Designing a nanobody against the S23 ribosomal protein from Bacteroidota

The site on this S23 ribosomal protein poses a problem of mixed chemistry. Its helices display glutamates, arginines and a lysine among a few leucines, so a binder must cover nonpolar surface while accommodating charges of both signs. Every structure and every effect on binding described here is computed, not measured.

Target sequence: MTHNFKELKIWQLGLEIARLSYKVTRTFPDEEKYVLTSQIRRAAISIPSNIAEGSGRSTDSQFCHFLDISLGSSCELETQMILAFEFNYFDKTHFETFNELIGEFRRRTRSFKSKLQNQTR

Starting nanobody: QVQLVETGGGLVQAGGSLRLSCAASGNIYRVLRRGWYRQAPGKQRELVAAIISTGSTSYADSVQGRFTISRDNAKNAVYLQMNSLTPEDTAVYFCNALAAYSPGSPDLDDYWGQGTQVTVSS

Structure prediction before any mutation:
């Protein structure tokens, strides 16, 4: 087996970010249901989904491409969460938790990607 | 119904040390984050230290290098070692967790302790 994505720490962390994002958005105003709420949930799901998809690809180079997409989704999600926080849709404790998770996610994903690139040359 | 309980607070002279402990009265699951917060009279509650599921830690600038957060996952406990205390550290200290209350729950819950007083005399 090339990669078991369920054992990857970056995938597990991506799921944690998604769970937090779903928790946070449950209390958003109803007018955001098809705008900010849906956009945040879409971006949050994309993070672990792209890791899983990349792990199923034929090469480590293809995997790195999907890791880049996941990193990009993390930036999109962060933008949306900053806006939601500025609108007072959720509390500071959850925003602090999100920022800590996103930071750790990016650090680990870049490190993992670097290891894959060293193996593929 | 899970409750967090802080212990280890008290009165200490400037330059001294205290170790705070926070235990849960029941099981919490899939712990995403443990944190220590403090609230001085007339001020808003502020983050002091946090440790996330990966073990990565973060600290407020005012306590960096003096305080250390640690955890014992087997005991569902989190600790705060506070060294080189100053009167500005005087506050009620609260522990916090973001976790599930059952292994099957898809949701995360916030848990807060009642707080423990730390008073640093000059």
């Amino acid at each position: 087996m090339t990669h078991n994505f369920k054992e990857l720490k970056i995938w597990q962390l991506g799921l944690e970010i998604a769970r937090l994002s779903y928790k946070v958005t449950r209390t958003f105003p109803d007018e955001e249901k098809y705008v900010l709420t849906s956009q945040i949930r879409r971006a949050a799901i994309s993070i672990p989904s792209n890791i899983a998809e990349g792990s199923g690809r034929s090469t480590d180079s293809q995997f790195c491409h999907f890791l880049d997409i996941s990193l990009g989704s993390s930036c999109e999600l962060e933008t949306q969460m900053i806006l939601a926080f500025e609108f007072n849709y959720f509390d500071k404790t959850h925003f602090e938790t999100f920022n800590e998770l996103i930071g750790e996610f990016r650090r680990r994903t870049r490190s993992f990607k670097s290891k894959l690139q060293n193996q593929t040359r | 119904q899970v409750q967090l309980v802080e212990t280890g607070g008290g009165l200490v002279q400037a330059g001294g040390s205290l170790r705070l402990s926070c235990a849960a009265s029941g099981n919490i699951y899939r712990v995403l984050r443990r944190g220590w917060y403090r609230q001085a009279p007339g001020k808003q509650r502020e983050l002091v230290a946090a440790i996330i599921s990966t073990g990565s830690t973060s600290y407020a600038d005012s306590v960096q290098g003096r305080f250390t957060i640690s955890r014992d996952n087997a005991k569902n406990a989190v600790y705060l070692q506070m060294n080189s205390l100053t009167p500005e550290d005087t506050a009620v200290y609260f522990c916090n967790a973001l976790a599930a209350y059952s292994p099957g729950s898809p949701d995360l819950d916030d848990y807060w302790g009642q707080g423990t007083q730390v008073t640093v005399s000059s």

Numbering is sequential along each chain and follows no antibody scheme. Each round makes substitutions in the working design, the best nanobody up to that point.

1. S53→D changes a CDR2 serine that hydrogen-bonds to target E16. The variant is expected to be a stronger binder and becomes the working design. D53 has no lasting partner, but binder R30 gains a salt bridge to E16, while binder L98 loses its packing against target T97. The benefit may be indirect, arising from the new salt bridge.

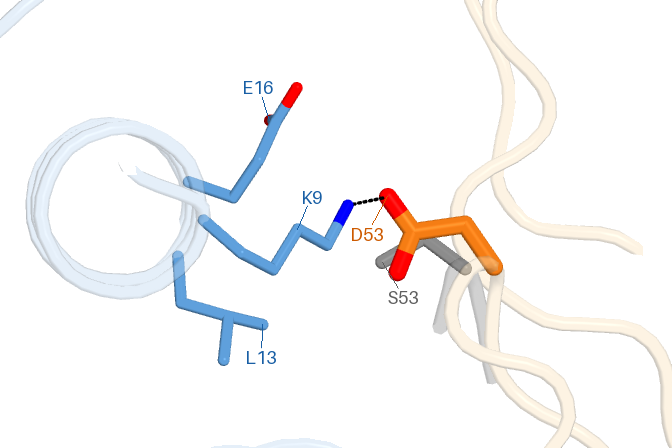
S53→D beside target K9, L13 and E16, with the old side chain gray, the new one orange and target residues blue. Each close-up shows one of several predicted models, with close polar atoms joined by dashes; some don't hold up in repeat predictions, and the text doesn't count them.

2. R30→H replaces the CDR1 arginine that pairs with target E16 and lies against the like-charged R19. A much weaker binder is predicted, and R30 stays. Histidine makes only a hydrogen bond to E16, and binder D53 now sits near that glutamate. Binder T54 also loses its packing against target R108, and binder S56 its hydrogen bond to R107. Repulsion between the acids and a loosened CDR2 may contribute.

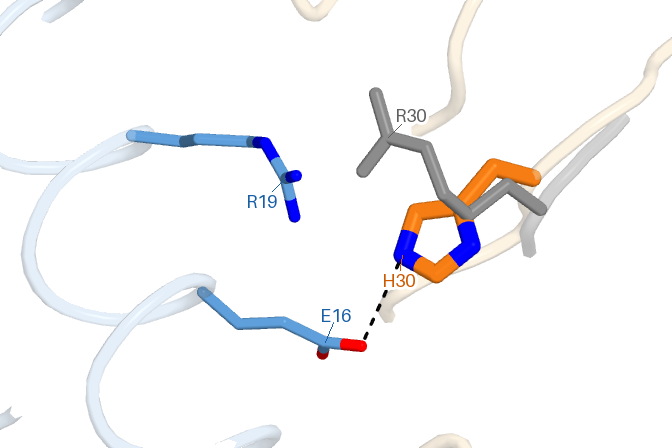
R30→H with target E16 and R19.

3. R33→T/D107→W alters two charged positions. R33 in CDR1 hydrogen-bonds to target T97, forms a salt bridge with E100 and rests against both; D107 in CDR3 pairs with target R26. The result is expected to bind far more weakly and is dropped. T33 only grazes T97, W107 lies against target Y22 and R26, and binder Y37 loses its hydrogen bond to target E96. The new packing probably cannot replace the salt bridges, though neither substitution is isolated.

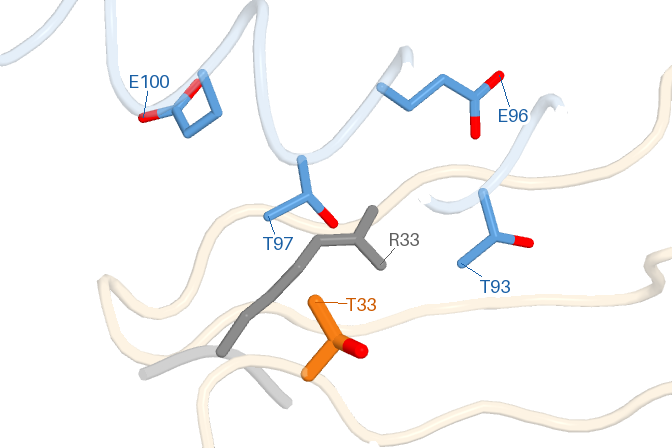
R33→T with target T93, E96, T97 and E100.

4. L32→I reshapes a CDR1 leucine that rests against target E16 and L101. Predicted binding is about the same, so the working design stands. Isoleucine keeps both contacts, and binder L108 gains packing against target R19 and L20. Either aliphatic shape seems to fit here.

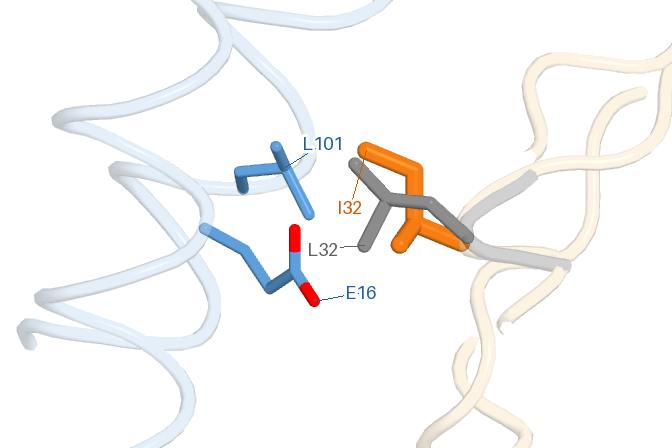
L32→I with target E16 and L101.

5. S58→Y/D110→H replaces a CDR2 serine hydrogen-bonded to target E100 and a CDR3 aspartate that touches and hydrogen-bonds to target H94. This variant is expected to be a much weaker binder and is set aside. It cannot be placed reliably on the target, so no new contacts explain the loss. Larger rings might crowd either polar site.

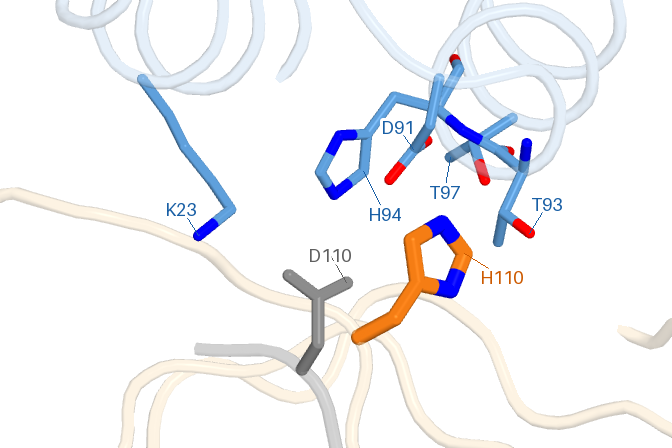
D110→H, laid onto the earlier design's pose, with target K23, D91, T93, H94 and T97.

6. P106→L changes a CDR3 proline that just brushes target R19. No real change in binding is expected, and proline stays. Leucine's contact with R19 is equally faint, which suggests a peripheral position.

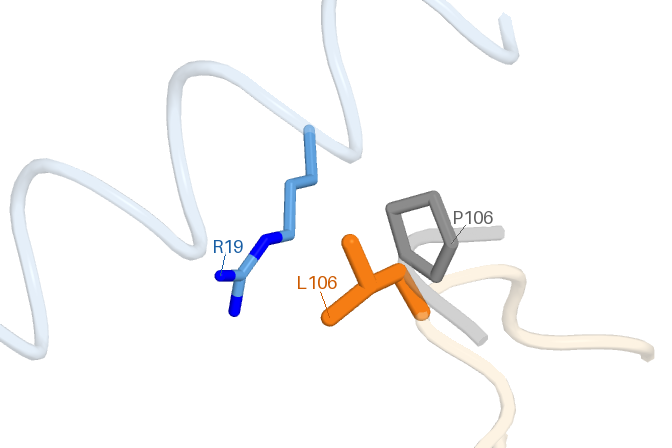
P106→L with target R19.

7. R30→N/S58→T replaces the arginine that pairs with target E16 beside R19, along with the serine hydrogen-bonded to target E100. The pair is predicted to bind about as well as the working design and is not kept. N30 has no stable contact, T58 rests against E100, and binder D53 again lies near E16. Unless T58 offsets a loss, the R30 salt bridge appears dispensable, so its absence alone is unlikely to explain round 2.

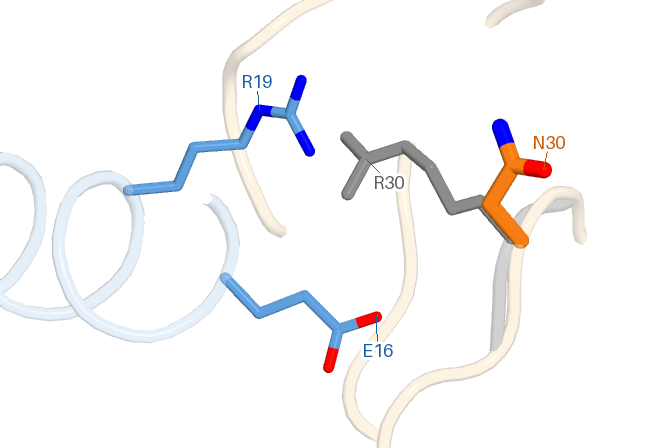
R30→N with target E16 and R19.

8. R33→F/L98→A changes the arginine that engages target T97 and E100, plus a CDR3 leucine in light contact with target L20, K23 and T97. Expected binding is far weaker, and both are discarded. No trustworthy bound arrangement emerges. Phenylalanine cannot supply arginine's polar bonds, which is a plausible cause, but shortening L98 may also matter.

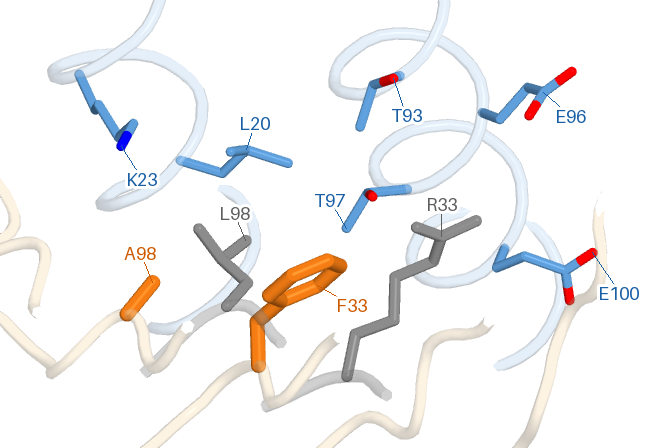
R33→F/L98→A with target L20, K23, T93, E96, T97 and E100.

9. I52→R puts a charge in place of the CDR2 isoleucine seated against target E100, L101 and E104. The prediction is a much weaker binder, so I52 remains. R52 forms salt bridges with both glutamates, but neither it nor binder L32 now covers L101. Binder R33 loses its E100 salt bridge and shifts toward target T93. The new arginine probably competes with R33 while giving up nonpolar contact, so added salt bridges need not mean a net gain.

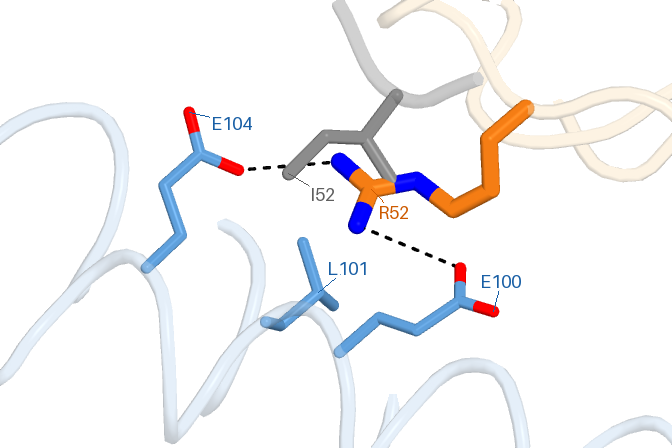
I52→R with target E100, L101 and E104.

10. L32→S/T54→P replaces the leucine on target E16 and L101 and a CDR2 threonine that hydrogen-bonds to target E104 and lies against it and R108. This design is expected to bind much more weakly and is not carried forward. S32 hydrogen-bonds to E16 but leaves L101, and P54 holds no steady contact. Binder D53 pairs with R108, though close to the like-charged E104. Lost packing at either position, or proline's backbone constraint, could be responsible.

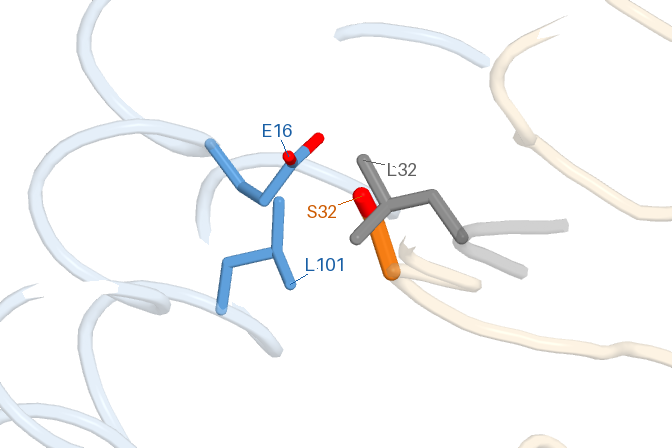
L32→S with target E16 and L101.

11. R33→K/D109→Y exchanges the arginine on target T97 and E100 and a CDR3 aspartate that skims target K23. A weaker binder is expected, and the working design is unchanged. Lysine keeps the T97 contacts but not those with E100, and Y109 finds no regular partner. Binder L98 and L108 gain packing, while binder Y37 loses its bond to target E96 and binder I52 its contact with L101. Positive charge alone seems insufficient at position 33, although Y109 may share the cost.

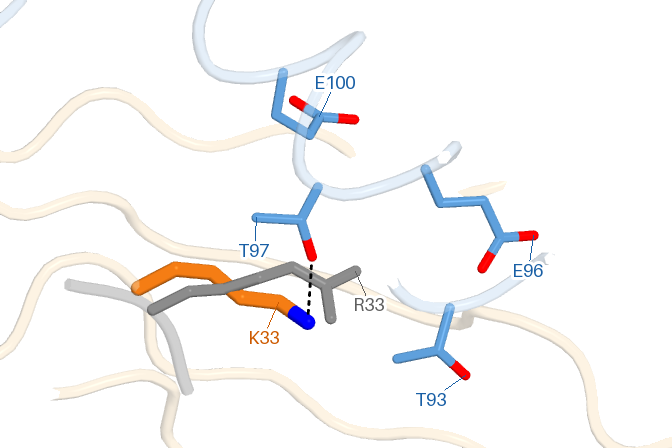
R33→K with target T93, E96, T97 and E100.

12. L32→I/S58→T revisits the leucine against target E16 and L101 and the serine bonded to target E100. Together they are expected to give a stronger binder, which becomes the working design. In this model I32 rests on E16 alone, T58 lightly meets E100, and binder L108 gains packing against target R19 and L20. That packing also appears in round 4 without benefit, so the contacts do not explain why the combination helps.

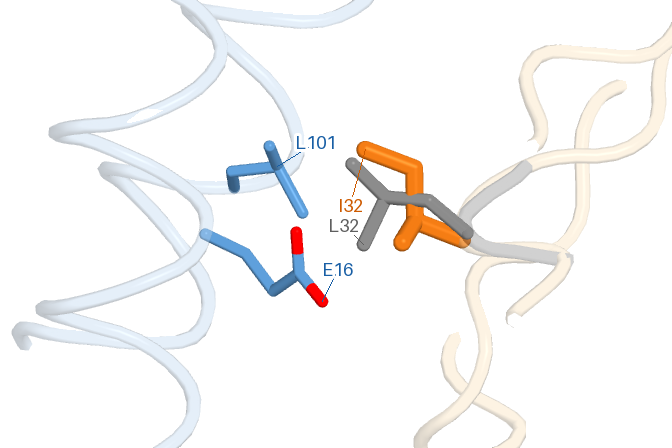
L32→I with target E16 and L101.

13. D53→S/Y101→L reverts an aspartate that now grazes target L13 and replaces a CDR3 tyrosine with no persistent target contact. The variant is predicted to be a stronger binder, and both substitutions are carried forward. S53 regains its hydrogen bond to target E16, binder R30 loses its E16 salt bridge and R19 packing, and binder S56 settles against target E104. Binder L101 has no steady partner either. Since round 1 favors aspartate at position 53, the gain may reflect the changed background or an indirect effect of Y101→L.

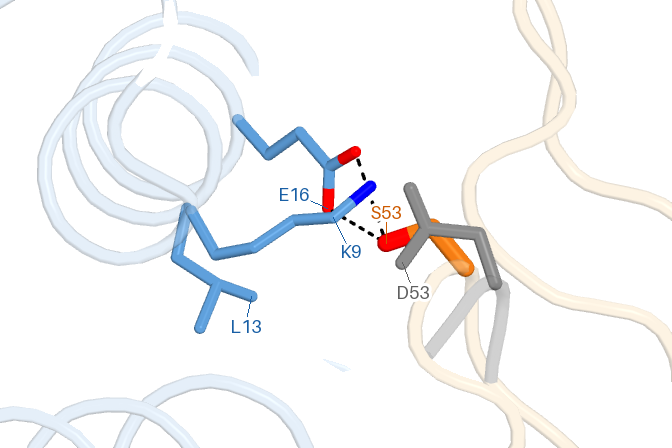
D53→S with target K9, L13 and E16.

14. S56→Y enlarges a CDR2 serine that touches target E104 and hydrogen-bonds to R107. Binding is expected to stay level, and serine is retained. Tyrosine lies against both residues without the hydrogen bond, apparently an even trade.

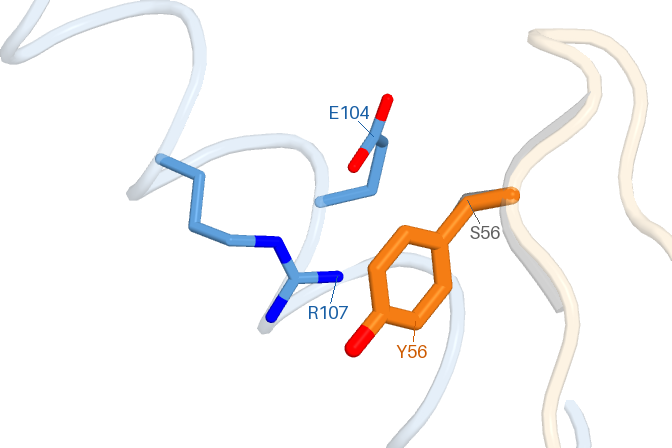
S56→Y with target E104 and R107.

15. R30→S/D109→R removes an arginine near the like-charged target R19 and reverses the charge of an aspartate at the edge of target K23. The variant is expected to be neither stronger nor weaker as a binder and is not adopted. S30 makes no lasting contact, and R109 only brushes K23. Both charges seem to matter little here, unless their effects cancel.

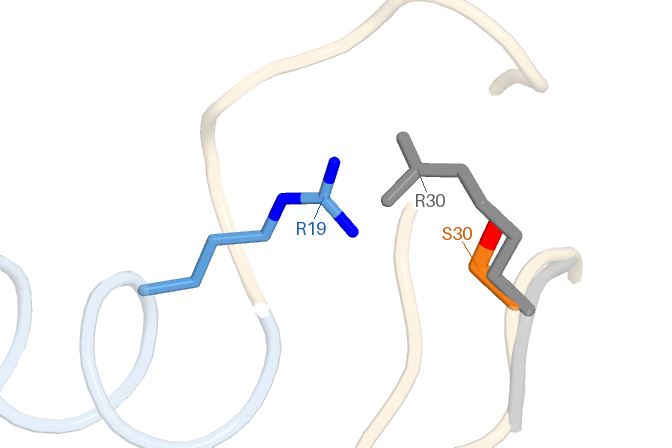
R30→S with target R19.

16. T58→D/D109→S changes the threonine resting on target E100 and the aspartate that skims target K23. Predicted binding is weaker, so neither is kept. D58 places a negative charge beside E100, while S109 remains marginal. Target E16 also trades its hydrogen bond with binder S53 for a salt bridge with binder R30. Repulsion at position 58 is the likeliest cause, though it is not tested alone.

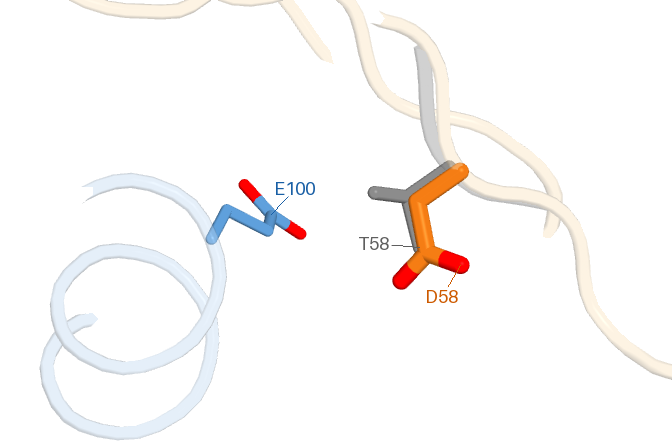
T58→D with target E100.

The best design overall comes from round 13. It differs from the start by L32→I/S58→T/Y101→L and is expected to be a much stronger binder than the starting nanobody.

Final sequence: QVQLVETGGGLVQAGGSLRLSCAASGNIYRVIRRGWYRQAPGKQRELVAAIISTGSTTYADSVQGRFTISRDNAKNAVYLQMNSLTPEDTAVYFCNALAALSPGSPDLDDYWGQGTQVTVSS

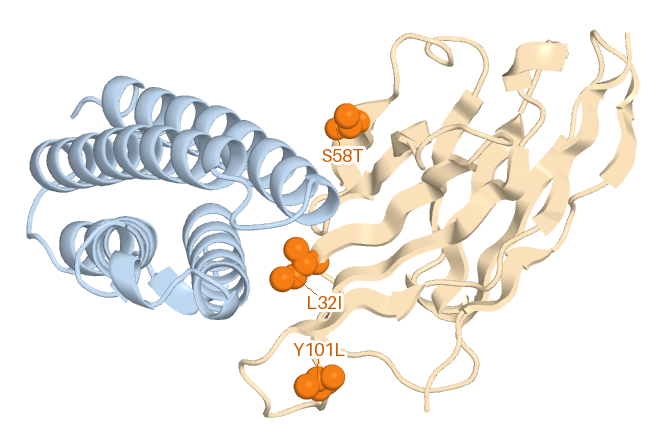
The final complex, with the target pale blue, the binder pale orange and the side chains that differ from the start as orange spheres.

The predictions favor an interface built around binder R33 and I52. Position 33 appears to need arginine, which reaches both target T97 and E100; every replacement fares worse, though each comes with a second substitution. Positions 52 and 32 suit aliphatic side chains that cover target L101. Small hydroxyl-bearing binder residues fit the surrounding glutamates, with S53 at E16, T54 at E104 and T58 at E100, and the pairing of I32 with T58 is favored.

Further out, the favored design keeps framework Y37 bonded to target E96. In CDR3 it keeps acidic D107 and D110 facing target R26 and H94, and nonpolar L108 against target R19 and L20, although none of these is tested alone. Binder positions 56 and 106 tolerate the larger residues tried, and position 30 accepts asparagine or serine in paired substitutions but not histidine on its own. The predictions argue against arginine at 52 and, less certainly, against an acid at 58, rings at 58 and 110 together, and serine at 32 combined with proline at 54.